Nanobody variants against a glycine cleavage system H protein

The site on the lipoate-binding glycine cleavage system H protein of Levilactobacillus posed a mixed chemical problem. Acidic side chains and exposed backbone lay among hydrophobic patches, so a binder had to cover nonpolar surface without stranding polar groups. The structures and binding effects described here, however plausible, were computed and not measured.

Target: MIDRLETSADALWLTPQAPGIVRLGFADNGRELVGPVKHLTWQTQTGRVNLGDPFLMVEGTKETIVLRFPLAGRIKQINPDLVAHPEWLDTHNDARDWMVDLDDE

Starting nanobody: EVQLVESGGGLVQAGGSLGLSCSASGLISRNDQLGWYRQAPGKQREFVARIIGDSYMKYADTVKGRFTISRDNAKNTVYLQMNSLKPEDTAVYYCSSLTLSYDRYWGQGTLVTVSS

Numbering ran sequentially along each chain, without an antibody scheme. All mutations were in the nanobody, and each variant was compared with the parent sequence, the best design up to that point.

The Y56S variant showed far poorer predicted binding. In CDR2, Tyr56 had rested against target Pro16, Val22 and Asp104 and hydrogen-bonded to Asp104. The serine variant could not be docked reliably. Serine kept a hydroxyl but probably lacked the reach and surface to replace the ring.

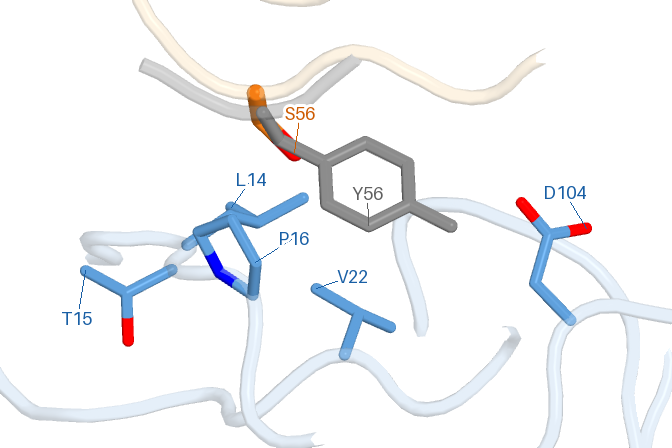
Y56S overlaid on the parent's pose near target Pro16, Val22 and Asp104, with the old side chain gray, the new one orange and target residues blue. Dashes in these pictures mark polar contacts in a single prediction; only those that persist from model to model count as bonds in the text.

The sequence containing Y56K and L98P was predicted to bind the target much more loosely. It gave up both the Tyr56 ring and the CDR3 leucine that touched target Leu51, and no dependable pose emerged. Lysine offered charge but no flat face, while proline could have distorted the loop. Their effects could not be separated.

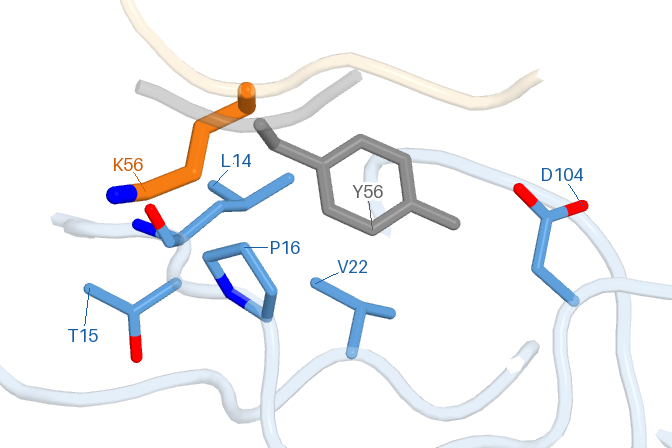
Y56K overlaid on the parent's pose near target Pro16, Val22 and Asp104.

For S29K with L100I, computed binding to the target was higher. In CDR1, Ser29 had made no steady contact, whereas Lys29 lay against target Glu6 and formed a salt bridge with Asp10. In CDR3, Leu100 had touched target Ala9, while Ile100 met Leu5, Leu51 and Pro70. Elsewhere, nanobody Asn31 gained a hydrogen bond to the target Leu12 backbone, Ile52 reached target Leu71, and Lys58 formed a salt bridge with target Asp104. Charge pairing and a better hydrophobic fit could each have helped. Both mutations entered the parent sequence.

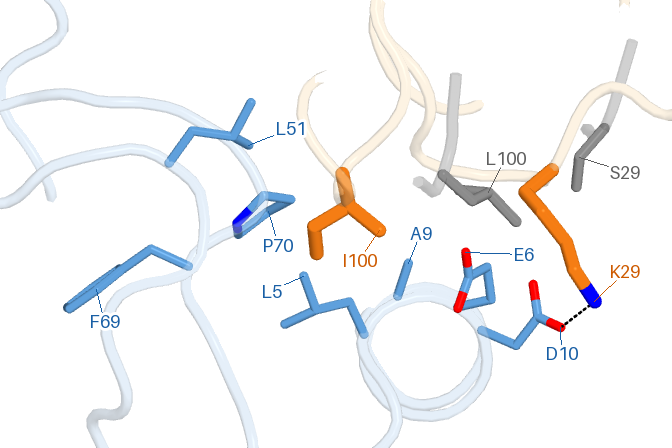
S29K and L100I with target Leu5, Glu6, Ala9, Asp10, Leu51 and Pro70.

The N31R and Y56F variant showed much poorer predicted binding, and its placement was uncertain. Asn31 in CDR1 had hydrogen-bonded to the backbone of target Ala9 and Leu12, where arginine may have been too long. Phenylalanine kept the ring at 56 but lacked the hydroxyl for target Asp104. Either mutation could have been responsible.

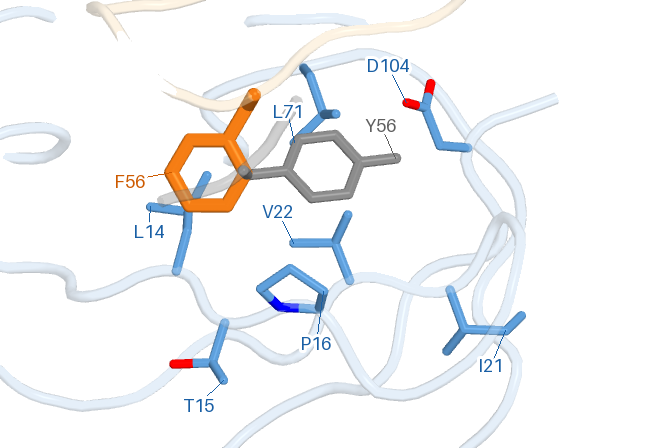
Y56F near target Pro16, Val22, Leu71 and Asp104.

The sequence containing I52V bound the target with roughly unchanged tightness in the prediction. Ile52 in CDR2 had touched target Leu14 and Leu71. The shorter valine kept only Leu14, but nanobody Tyr56 picked up Leu71, which perhaps compensated. The parent sequence retained isoleucine.

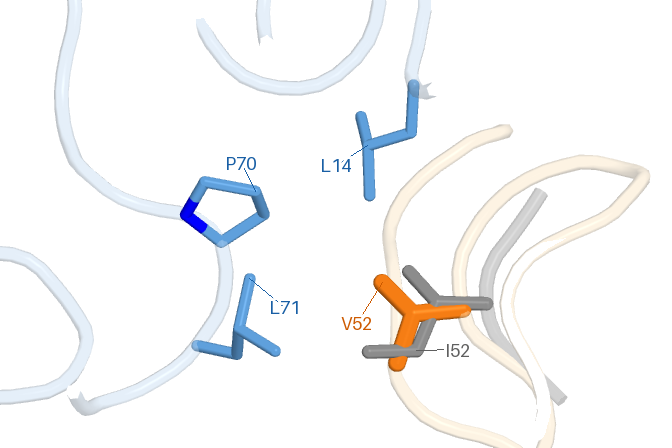
I52V beside target Leu14, Pro70 and Leu71.

For S55I, predicted binding was lower. Ser55 in CDR2 had hydrogen-bonded to the backbone of target Leu14, and the variant had no reliable pose. Isoleucine removed the hydroxyl and put branched, nonpolar bulk beside polar backbone, either of which might have mattered.

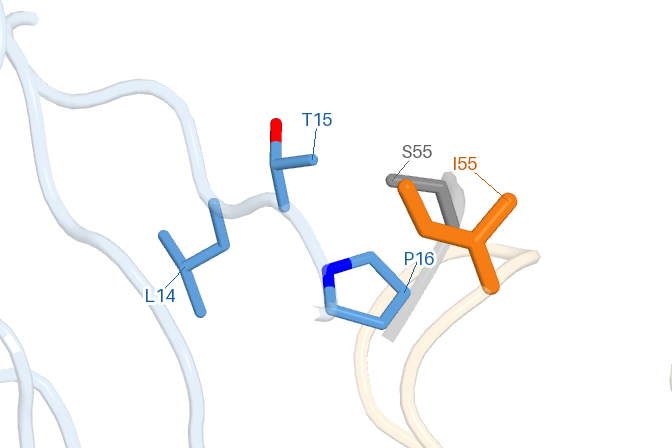
S55I beside target Leu14, Thr15 and Pro16.

The Y56E variant showed far poorer computed binding and could not be placed with confidence. Glutamate presumably covered target Pro16 and Val22 poorly, and it would have brought a negative charge toward target Asp104, where tyrosine had offered a hydrogen bond.

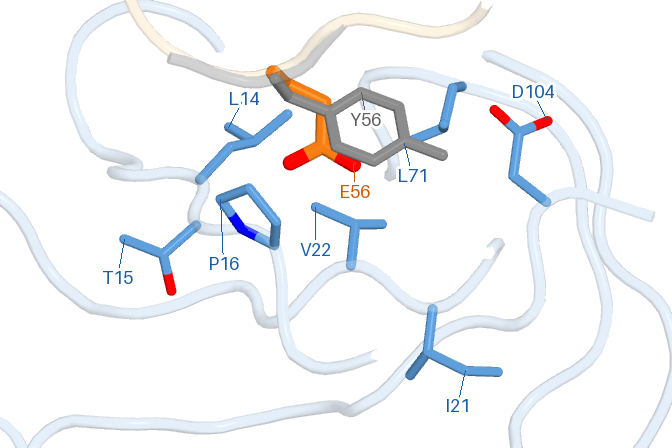
Y56E overlaid on the parent's pose near target Pro16, Val22, Leu71 and Asp104.

The sequence containing R50Q was expected to bind much more loosely. Arg50 in CDR2 had formed a salt bridge with target Asp104. With the shorter, neutral glutamine no trustworthy pose was found, suggesting that this charge pair helped anchor the nanobody.

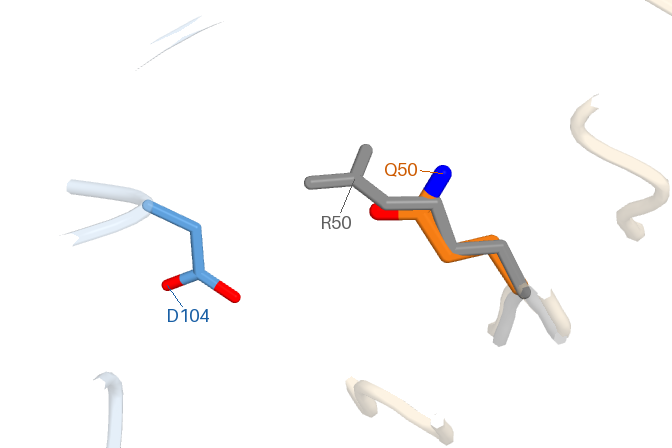
R50Q with target Asp104.

For R30S, modelled binding was lower. Arg30 in CDR1 had hydrogen-bonded to the backbone of target Asp10, and the variant's orientation was unresolved. Serine may have been too small to support the loop against this part of the target.

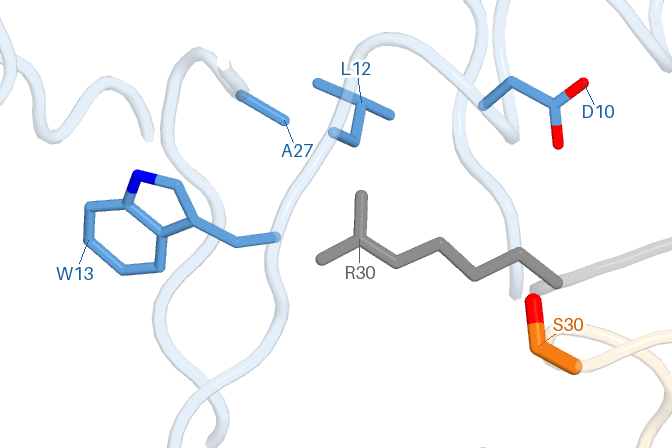
R30S near target Asp10, Leu12, Trp13 and Ala27.

The M57A variant showed better predicted binding. Neither residue at this CDR2 position touched the target steadily. The backbone of nanobody Arg30 gained a hydrogen bond to target Asp10, while Ser55 lost its bond to target Leu14, which was therefore apparently dispensable. These contacts did not explain the gain, although an indirect effect on loop shape was possible. Ala57 was carried forward.

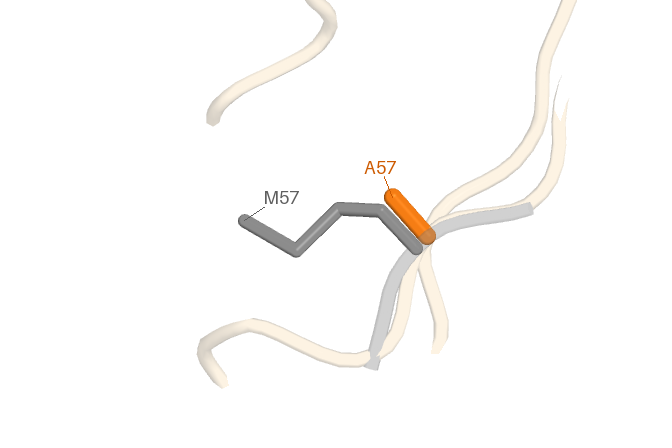
M57A, with no target residue close enough to be drawn.

The sequence containing Y56W and T99R was predicted to bind far more loosely. Trp56 kept the tyrosine's contacts with target Pro16, Val22 and Asp104, including the hydrogen bond, and added Gly20 and Ile21 while losing Leu71. In CDR3, Thr99 had grazed target Leu51, whereas Arg99 formed a salt bridge with Glu6. Nanobody Lys58 gained a hydrogen bond to the target Glu105 backbone, and Lys29 lost contact with target Glu6. Little in these contacts accounted for so large a drop, and the parent sequence stood.

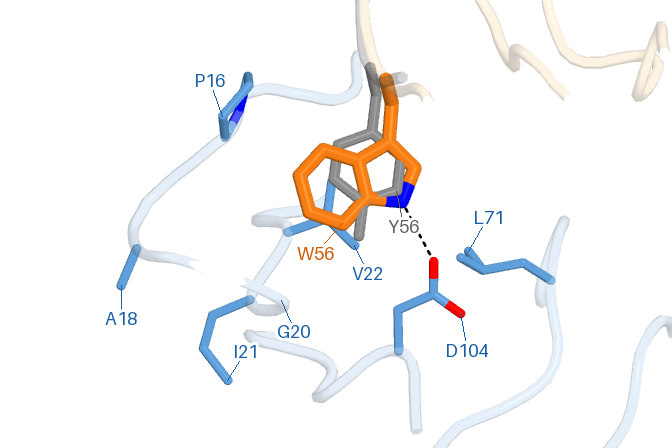
Y56W among target Pro16, Gly20, Ile21, Val22, Leu71 and Asp104.

For T99R with Y102G, predicted binding was higher. Arg99, like the threonine, only brushed target Leu51. Tyr102 in CDR3 had lain against Leu51 and hydrogen-bonded to its backbone, but glycine hardly reached it. Nanobody Ile100 gained contact with target Phe69. Removing the ring may have let the loop settle differently, though neither mutation could be credited alone. Both joined the parent sequence.

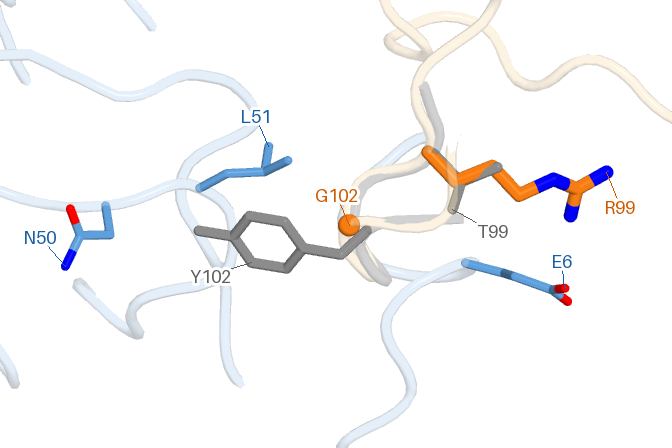
T99R and Y102G near target Glu6, Asn50 and Leu51.

The R30M and G102R variant showed essentially unchanged computed binding. Met30 kept the hydrogen bond from its own backbone to target Asp10 but lost the arginine's other contact with that residue. Arg102 restored contact and a hydrogen bond with target Leu51 and added a salt bridge to Asp53. The effects may have cancelled, or both may have been small. Neither mutation was kept.

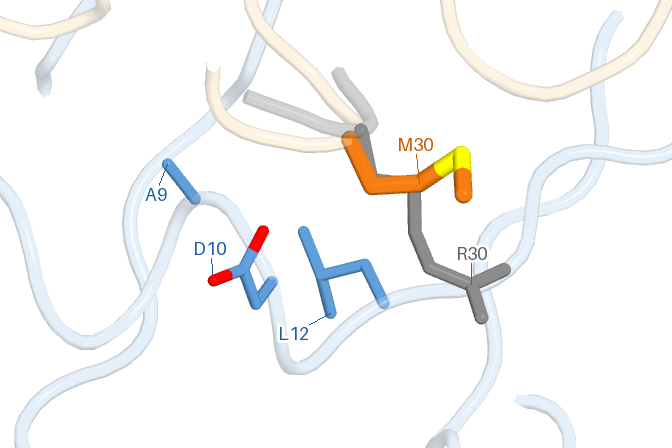
R30M beside target Ala9, Asp10 and Leu12.

The sequence containing L98F was expected to bind much more loosely. Leu98 had sat against target Leu51, and the variant yielded no dependable pose. Although also hydrophobic, the larger, rigid ring probably did not fit the space that leucine filled.

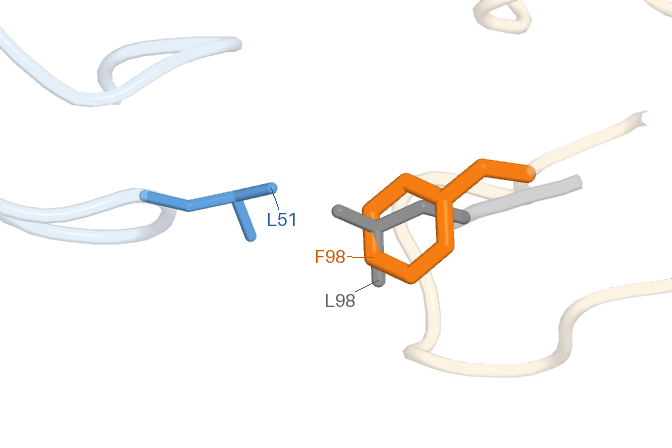
L98F with target Leu51.

For N31K, predicted binding was lower. Lys31 still hydrogen-bonded to the backbone of target Ala9 and Leu12 and also reached Leu14, but the backbone-to-backbone bond that Asn31 had made with Ala9 disappeared. Nanobody Lys29 lost its salt bridge to target Asp10, and Arg30 lost its hydrogen bond to the same residue. The longer side chain appeared to displace its CDR1 neighbors.

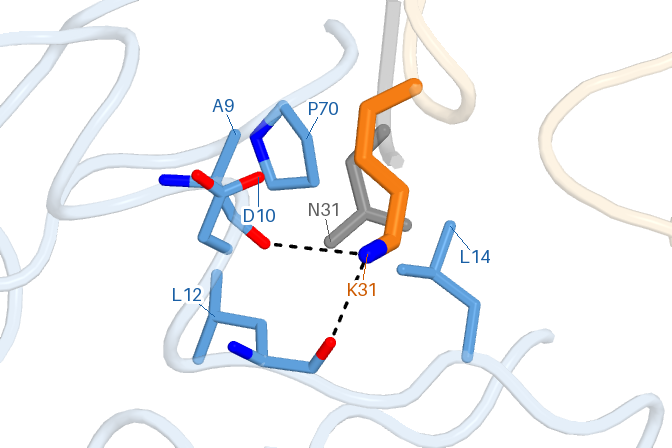
N31K among target Ala9, Asp10, Leu12, Leu14 and Pro70.

The Y56W variant showed better predicted binding. Tryptophan preserved the contacts with target Pro16, Val22 and Asp104 and extended to Gly20 and Ile21. The indole seemed to offer a broader face while still donating a hydrogen bond to Asp104. Nanobody Arg30 gained a backbone-to-backbone bond with target Ala9, and Lys29 lost contact with target Glu6. Trp56 was kept. This sequence differed from the unfavorable Y56W and T99R variant only in having Gly102 for Tyr102, so the Trp56 and Arg99 pair apparently depended on the residue at 102, for reasons the contacts left unclear.

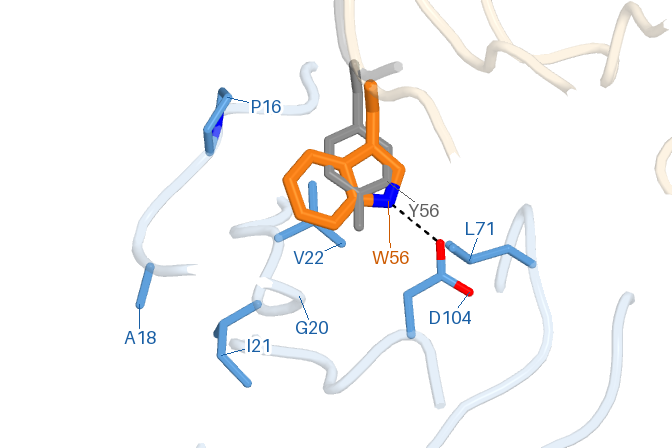
Y56W with target Pro16, Ala18, Gly20, Ile21, Val22 and Asp104.

The best design overall carried S29K, Y56W, M57A, T99R, L100I and Y102G. It was predicted to bind far better than the starting nanobody, with a confidently modelled interface.

Final nanobody: EVQLVESGGGLVQAGGSLGLSCSASGLIKRNDQLGWYRQAPGKQREFVARIIGDSWAKYADTVKGRFTISRDNAKNTVYLQMNSLKPEDTAVYYCSSLRISGDRYWGQGTLVTVSS

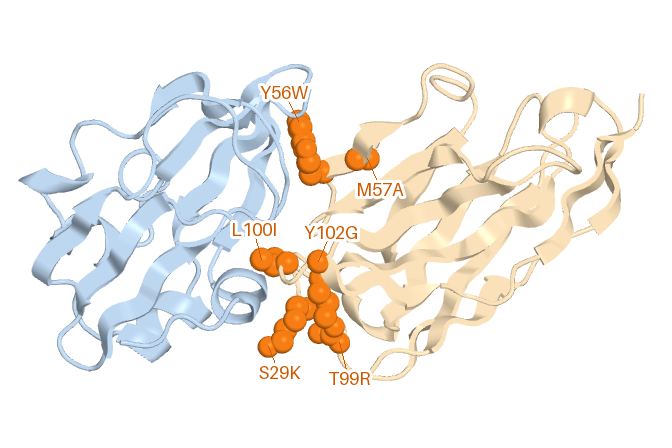
The whole final complex, with the target pale blue, the nanobody pale orange and side chains that differ from the start as orange spheres.

Taken together, the predictions favored a large aromatic hydrogen-bond donor at nanobody position 56, covering the target's Pro16 and Val22 patch and reaching Asp104. Tyrosine served, and tryptophan did better in the Gly102 background. Positive charges faced the target's acids: Arg50 and Lys58 at Asp104, Lys29 at Asp10 and, in the final model, Arg99 at Glu6. Of these, only Arg50 was tested alone. Compact polar Asn31 suited the target backbone at Ala9 and Leu12. Aliphatic side chains suited the hydrophobic patches, with Leu98 and Ile100 at target Leu51 and isoleucine or valine at 52 against target Leu14. Alanine was preferred to methionine at 57.

The predictions disfavored serine or glutamate at 56, glutamine at 50, serine at 30, lysine at 31, isoleucine at 55 and phenylalanine at 98, as well as keeping Tyr102 alongside Trp56 and Arg99. Added contacts did not by themselves mean tighter predicted binding, so each side chain had to be judged together with the rest of the interface.